Engineer: The target is an HMA domain-containing protein from Bacteroidota: MELLLFRTDIKSKKKVKSLKPTFNNHSEIIKWSIDLEDIDNVLRIEATKKLSEEDVIKLVQLKGFYIKILPD

The starting nanobody, numbered sequentially along its chain, is: QVKLQESGGGLVQPGGSLRLSCASSVPISSLYFMGWYRQAPGKQRELVAGIFGSGYAAYADSVKGRFTISRDDAKNTVFLQMNSLTTEDTAVYYCNAGLRRRSGSDDYWGQGTQVTVSS

Predicted starting complex, target first:
């Protein structure tokens, strides 16, 4: 299991909802959450080793959101 | 090194279609991602369509239903079929490929091909 952390501009429950079909239906994502109260709107993903940070970046960018890797 | 060569751009009227091609110097089965970004004057580069190593294709909301990404592994080429074009689709389109490394990944970019949608 891998923990992936990202800084985003996902600031509302509506924007979080727009990601649900992508993330909930992804076979390599175990759990995910976005901290709407954090200034960095951190996206937390627990995933298998088959899912990389770059895979997540592409998926989120396709929804039009800003995303950057956080150091772990 | 991965080299990417785009082709297929040009001038088209609104409502028209274009097909972009991106040839890779390496087998595209070895890449985790290939996709198309676009950049209009004065705007940030945005990812509009991508195909992952698994074959999963995904699209930005602004192009979904109009654009189709596909791959031909035998020709090491990825295609972007663009239908129902509008002036908002005018941009330089860049092919992008991702190659995994043991620590991180490398991104490779084509030189870009201009798409102009104008009456």
């Amino acid at each position: 299991m891998e923990l992936l952390l990202f800084r985003t501009d996902i600031k509302s429950k509506k924007k979080v909802k727009s990601l649900k079909p992508t993330f909930n239906n992804h076979s390599e994502i175990i759990k995910w959450s976005i901290d709407l109260e954090d200034i960095d709107n951190v996206l937390r993903i627990e995933a298998t080793k088959k899912l990389s940070e770059e895979d997540v970046i592409k998926l989120v960018q396709l929804k039009g959101f800003y995303i950057k890797i956080l150091p772990d | 090194q991965v080299k990417l060569q785009e082709s297929g751009g040009g001038l088209v009227q609104p409502g028209g279609s274009l097909r972009l091609s991106c040839a890779s110097s390496v087998p595209i089965s070895s890449l985790y991602f290939m996709g198309w970004y676009r950049q209009a004057p004065g705007k940030q580069r945005e990812l509009v369509a991508g195909i992952f190593g698994s074959g999963y294709a995904a699209y930005a909301d602004s192009v979904k239903g109009r654009f189709t990404i596909s791959r031909d592994d035998a020709k090491n080429t990825v295609f972007l079929q663009m239908n129902s074009l509008t002036t908002e689709d005018t941009a330089v389109y860049y092919c992008n490929a991702g190659l995994r490394r043991r620590s991180g990944s490398d991104d490779y970019w084509g030189q870009g091909t201009q798409v102009t949608v104008s009456s």

Analyst: Every structure and binding outcome here comes from computation rather than experiment.

Engineer: The first trial is Y32F+F33L+G53S+D106I. In CDR1, Tyr32 packs on the target's Glu54 and Phe33 on its Lys58; Gly53 and Asp106 make no steady contact. Which way would binding move?

Analyst: Downward, most likely, with no reliable pose. Leucine may cover the lysine's hydrocarbon stem less well than a ring, but no substitution is isolated.

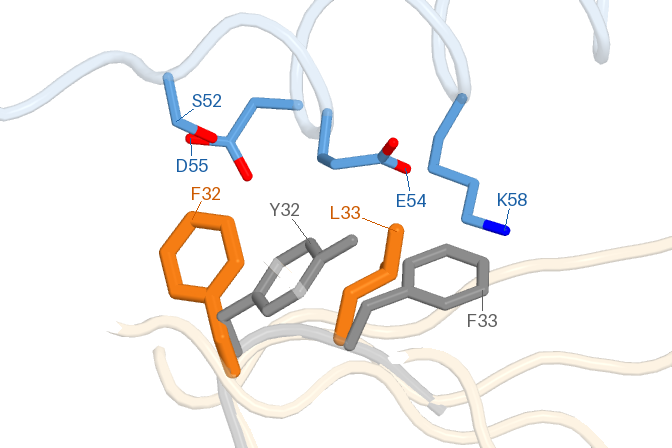
Y32F and F33L overlaid on the earlier pose near target Glu54 and Lys58, with old side chains gray, new ones orange and target residues blue. Here and below, any dashes link polar atoms that lie close in one sampled model; a bond that most other predictions lack is treated as absent in the text.

Engineer: In CDR2, Tyr56 grazes the target's Leu59 and Ala58 its Leu62. Does Y56R+A58G hurt or help?

Analyst: It helps, by prediction, and becomes the current lead. Arg56 brushes the target's Asn25 and His26, while Gly58 still grazes Leu62. Such light contacts don't explain the gain.

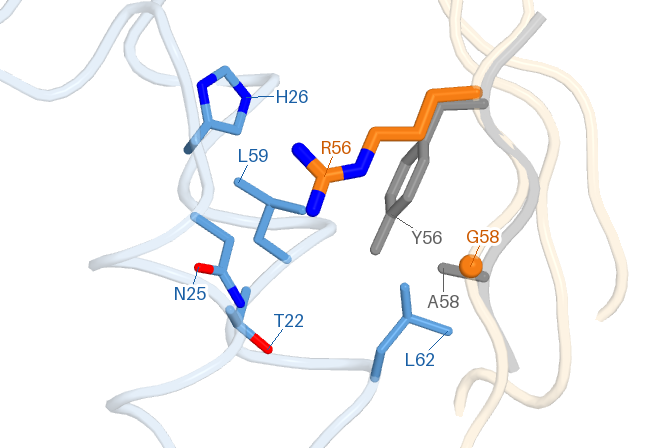
Y56R and A58G with target Asn25, His26, Leu59 and Leu62.

Engineer: Tyr32 rests on the target's Glu54, and Arg56 skims its Asn25 and His26. Would you expect Y32F+R56Y to help?

Analyst: No, predicted engagement seems unaffected, so the lead stays. Phe32 still packs on Glu54, Tyr56 packs on the target's Leu59, and the binder's Asp107 gains a salt bridge to target Lys58. Tyr32's hydroxyl looks dispensable, unless the substitutions offset each other.

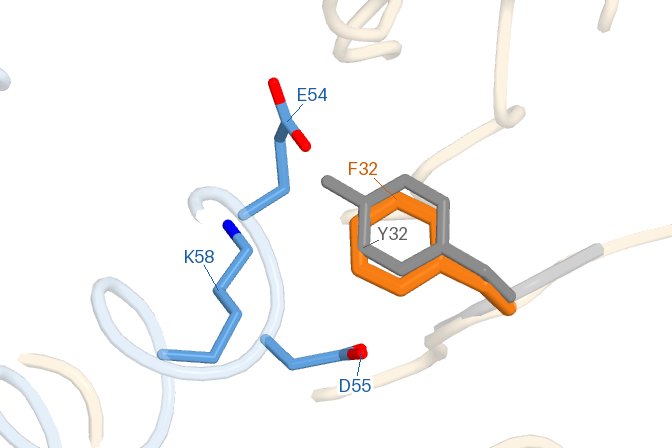
Y32F beside target Glu54, Asp55 and Lys58.

Engineer: The binder's Tyr59 grazes target Leu62, and Ser105 in CDR3 packs on target Glu54. Does Y59L+S105A enhance affinity?

Analyst: Yes, predicted affinity rises, and both carry forward. Each keeps its contact. Alanine may suit the glutamate's nonpolar stem better than serine, though either substitution could be responsible.

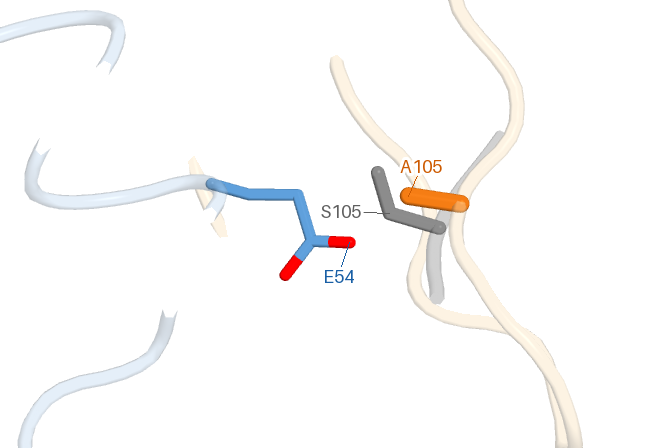
S105A beside target Glu54.

Engineer: In CDR3, Arg100 hydrogen-bonds to the target's Ser52 and forms salt bridges with its Glu54 and Asp55; Gly104 skims Glu54. Your verdict on R100E+G104A?

Analyst: A severe predicted hindrance, leaving no dependable pose. Glutamate probably turns attraction to this acidic patch into repulsion, although Ala104 may contribute.

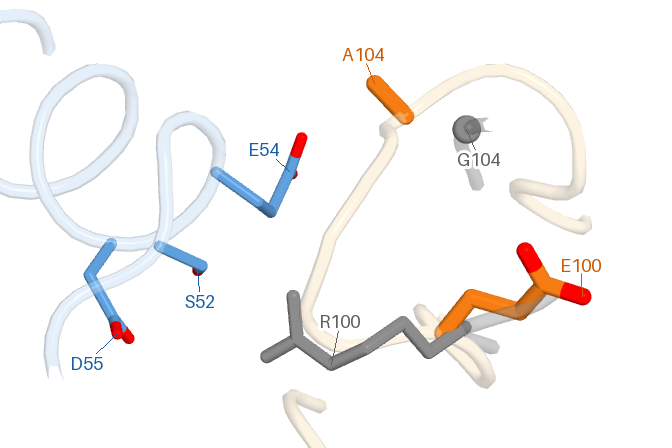
R100E and G104A near target Ser52, Glu54 and Asp55.

Engineer: Ser30 has no steady contact, while Phe52 in CDR2 packs on the target's Asp55, Lys58, Leu59 and Leu62. True or false: S30T+F52W weakens binding.

Analyst: False; modelled binding improves, giving a new lead. Trp52 hydrogen-bonds to Asp55 and keeps the other packing. The binder's Asp107 gains a salt bridge to target Lys58, while Arg100 loses its bridge to target Glu54. Thr30 makes no steady contact, so tryptophan, a broad ring with a hydrogen-bond donor, is the likelier cause.

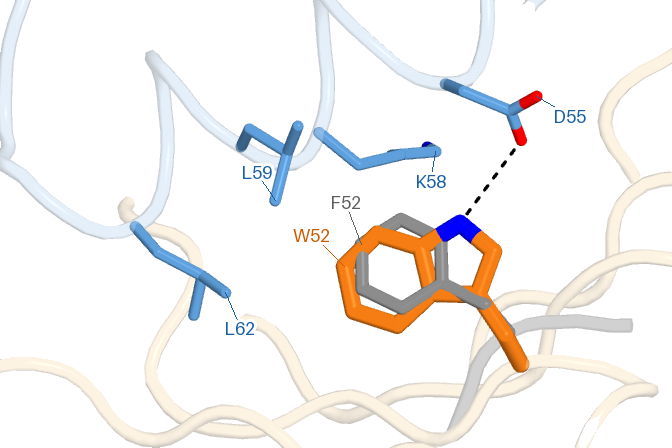
F52W against target Asp55, Lys58, Leu59 and Leu62.

Engineer: Tyr32 packs on target Glu54, Phe33 and Asp107 engage target Lys58, and Arg100 holds target Ser52 and Asp55. Where would Y32F+F33M+R100Y+D107I take binding?

Analyst: Sharply downward, most likely, and the pose becomes uncertain. Removing both salt bridges along with Phe33's ring plausibly costs too much.

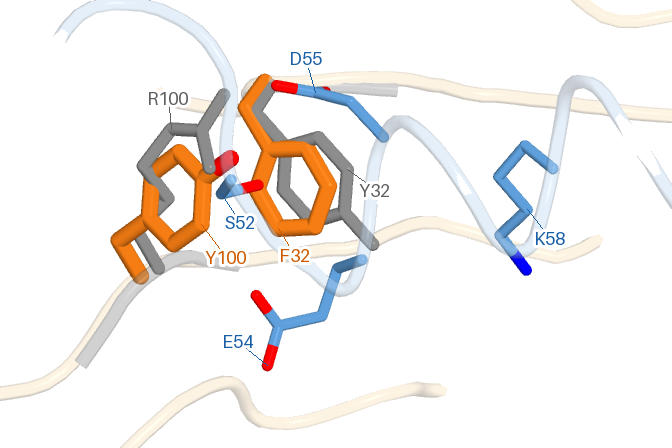
R100Y and Y32F overlaid on the earlier pose near target Ser52, Glu54, Asp55 and Lys58.

Engineer: Phe33 packs on the target's Lys58, Asn96 hydrogen-bonds to it and Asp107 pairs with its charge; Arg100 holds target Ser52 and Asp55. Does F33G+N96S+R100G+D107W hurt or help?

Analyst: It hurts badly in the prediction, and no convincing pose emerges. The lysine probably needs both cover for its stem and polar partners for its tip, but individual costs can't be separated.

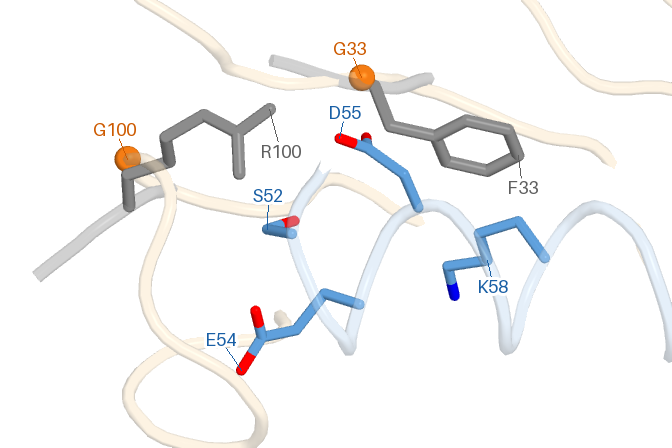
R100G and F33G overlaid on the earlier pose near target Ser52, Asp55 and Lys58.

Engineer: Phe33 lies against target Lys58, and Gly104 grazes target Glu54. Would you expect F33N+G104W to help?

Analyst: No, it should greatly hinder engagement; the model finds no reliable pose. Asparagine gives up nonpolar packing, and tryptophan may crowd or reshape CDR3.

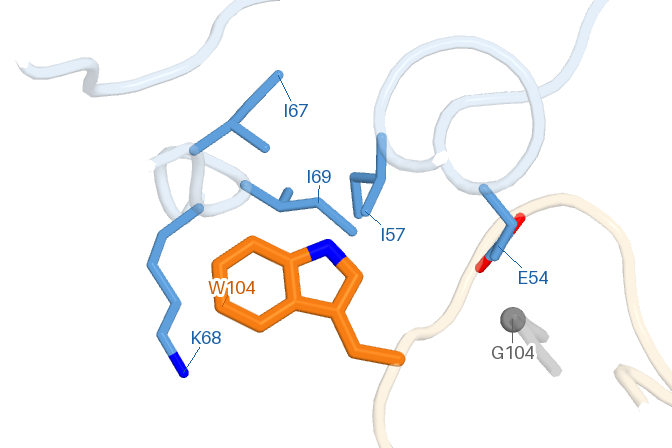
G104W overlaid on the earlier pose near target Glu54, Ile57 and Ile69.

Engineer: Gly53 in CDR2 and Arg101, Ser103 and Asp106 in CDR3 all lack steady target contacts. Does G53S+R101I+S103R+D106I enhance affinity?

Analyst: Yes, computed affinity is enhanced, and this becomes the current lead. The new residues make no steady contacts either, so the gain is unexplained. Since G53S and D106I are tolerated here, the first trial's loss more likely comes from CDR1.

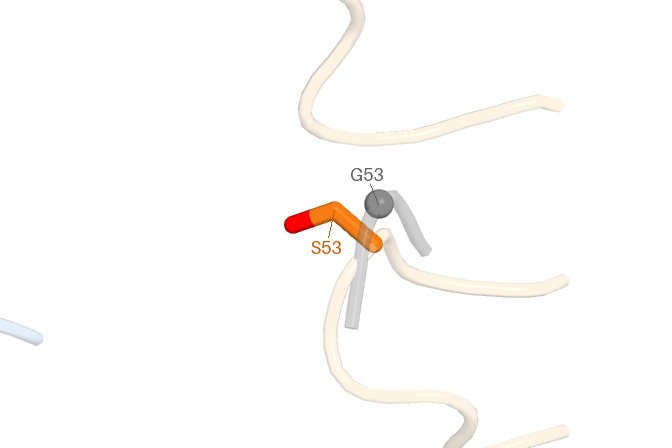
G53S, with no target residue close enough to draw.

Engineer: Phe33 packs on target Lys58, and the binder's Gly58 skims target Leu62. Your verdict on F33V+G58R?

Analyst: A major predicted hindrance, without a trustworthy pose. Valine may be too short to cover the lysine, and arginine brings bulk and positive charge toward the target's Lys58 and Lys63.

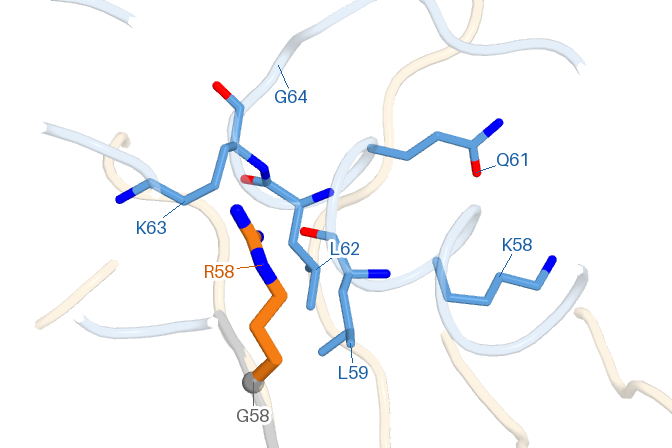
G58R overlaid on the earlier pose near target Lys58, Leu62 and Lys63.

Engineer: Tyr32 packs on the target's Glu54, which Gly104 just brushes. True or false: Y32T+G104F weakens binding.

Analyst: True, predicted binding is far weaker. Neither new residue keeps steady contact, and the binder's Arg100 loses target Ser52 and Asp55. Removing one ring or adding the other may displace CDR3.

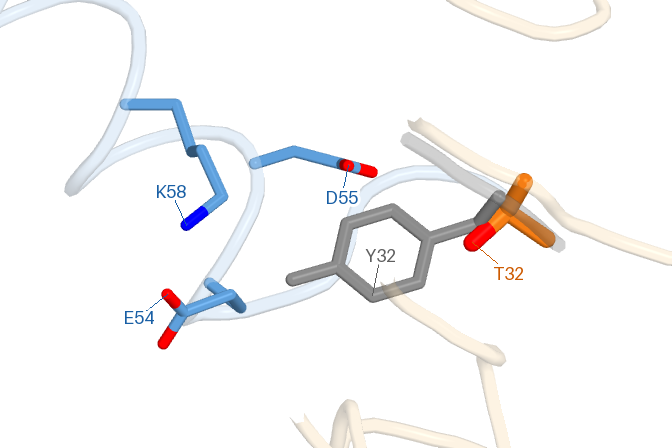
Y32T beside target Glu54, Asp55 and Lys58.

Engineer: Trp52 hydrogen-bonds to the target's Asp55 and packs on its Lys58, Leu59 and Leu62; Ala105 rests on its Glu54. Which way would W52F+A105S move binding?

Analyst: Downward, most likely. Phe52 packs on Asp55, Lys58 and Leu59 but lacks the hydrogen bond and the Leu62 contact. Ser105 still meets Glu54, and the binder's Arg100 regains its salt bridge there without making up the loss. This supports tryptophan's value, though both reversals come together.

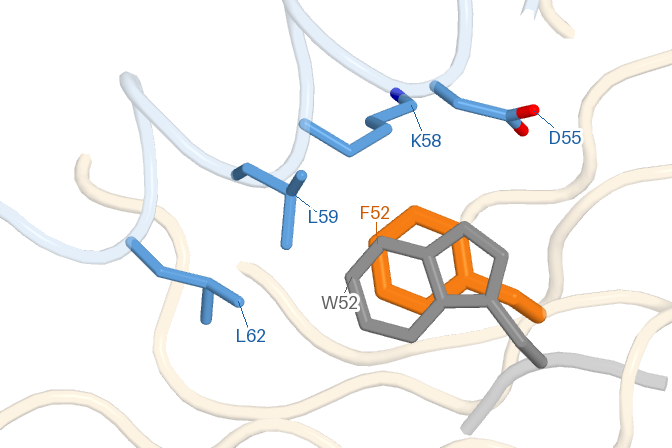
W52F against target Asp55, Lys58, Leu59 and Leu62.

Engineer: The binder's Gly58 and Leu59 both graze target Leu62. Does G58Y+L59I hurt or help?

Analyst: It hurts greatly, by prediction, leaving the pose unresolved. A ring may not fit where glycine sits, or branched isoleucine may disturb the backbone beside it.

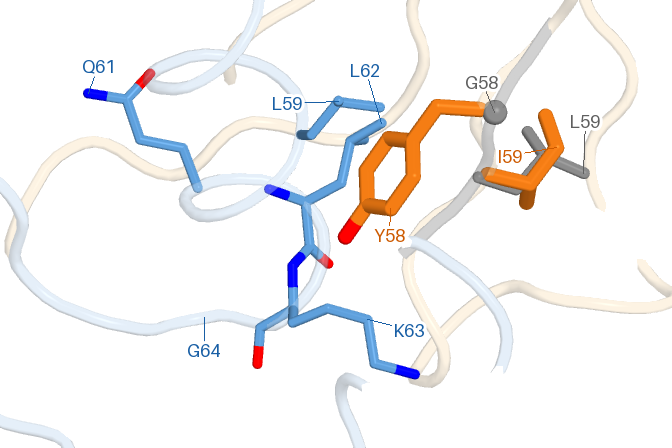
G58Y and L59I overlaid on the earlier pose near target Gln61, Leu62 and Lys63.

Engineer: Phe33 covers target Lys58, and Arg100 bonds to target Ser52 and Asp55. Would you expect F33V+R100K to help?

Analyst: No, it should strongly hinder engagement, and no credible pose appears. Lysine keeps the charge but lacks arginine's flat, hydrogen-bonding head. However, every variant replacing Phe33 loses its pose, so valine alone might suffice.

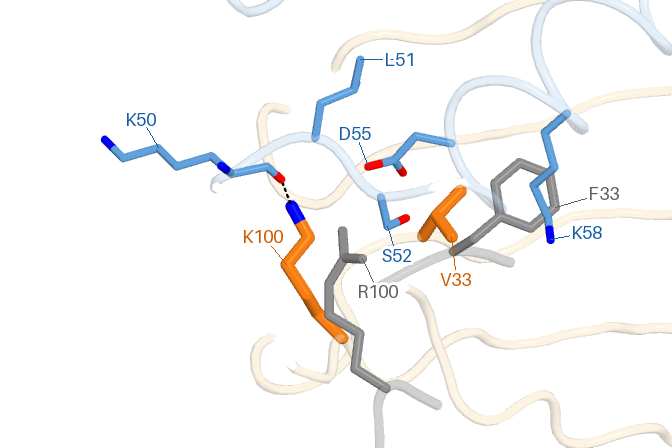
R100K and F33V near target Ser52, Asp55 and Lys58.

Engineer: Gly58 skims the target's Leu62, and Arg100 holds its Ser52 and Asp55. Does G58E+R100Y enhance affinity?

Analyst: No, predicted affinity is diminished, though a pose survives. Glu58 packs on Leu62, so that position can hold a larger residue. Tyr100 packs on Ser52 and hydrogen-bonds to Asp55, perhaps only partly replacing the salt bridge.

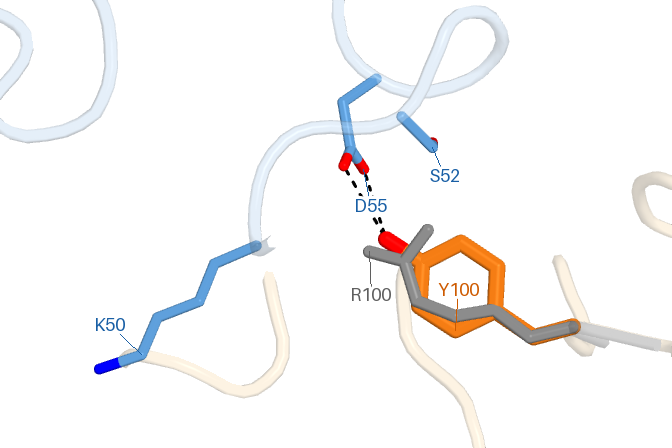
R100Y beside target Lys50, Ser52 and Asp55.

Engineer: Arg100 bonds to target Ser52 and Asp55, and Ala105 packs on target Glu54. Your verdict on R100Q+A105D?

Analyst: A large predicted hindrance. Gln100 makes no steady contact, and Asp105 only grazes Glu54. Losing a positive charge while adding a negative one probably suits this acidic patch poorly.

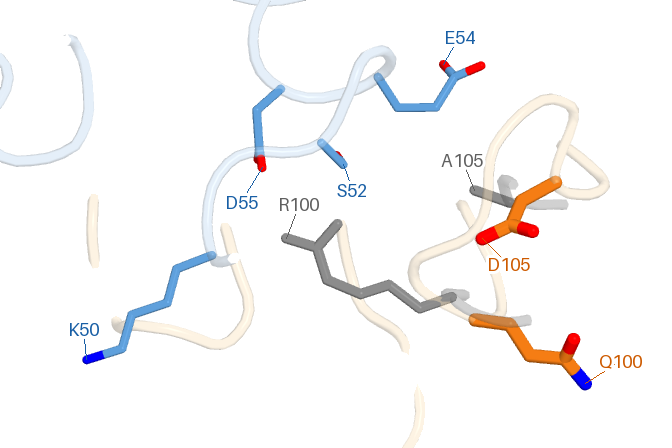
R100Q and A105D near target Ser52, Glu54 and Asp55.

Engineer: Which design comes out best?

Analyst: The lead from the tenth trial, carrying S30T+F52W+G53S+Y56R+A58G+Y59L+R101I+S103R+S105A+D106I. It has a confident modelled interface and is predicted to bind far better than the start: QVKLQESGGGLVQPGGSLRLSCASSVPISTLYFMGWYRQAPGKQRELVAGIWSSGRAGLADSVKGRFTISRDDAKNTVFLQMNSLTTEDTAVYYCNAGLRIRRGAIDYWGQGTQVTVSS

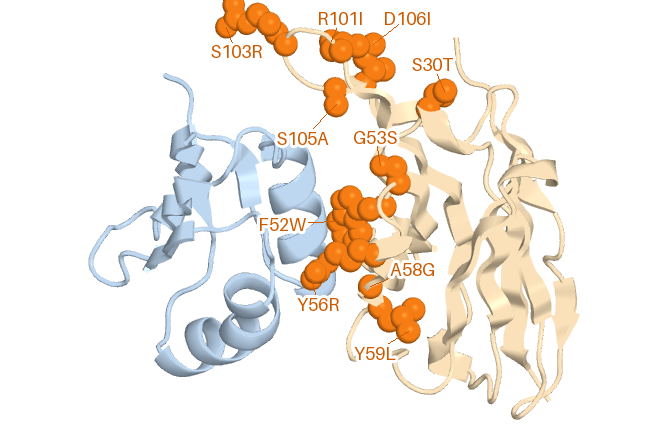
The final complex, with the target pale blue, the binder pale orange and side chains that differ from the start as orange spheres.

Engineer: What does this target want from a binder?

Analyst: The predictions favor surrounding its helical Lys58, with the binder's Phe33 and Trp52 providing aromatic packing, Tyr37 and Asn96 hydrogen bonds, and Asp107 an opposite charge. Trp52 also donates a hydrogen bond to target Asp55 and covers target Leu59 and Leu62. Framework Leu47 adds nonpolar packing, and Asp61 pairs with target Lys63, though neither is varied here.

At the target's acidic Glu54 and Asp55, they favor arginine at binder position 100, a ring at 32 and small, uncharged residues at 104 and 105. They disfavor replacing Phe33 or Arg100, adding acids near that patch, bulk at 104, and arginine or tyrosine at binder position 58. Because every trial combines substitutions, each preference remains an inference.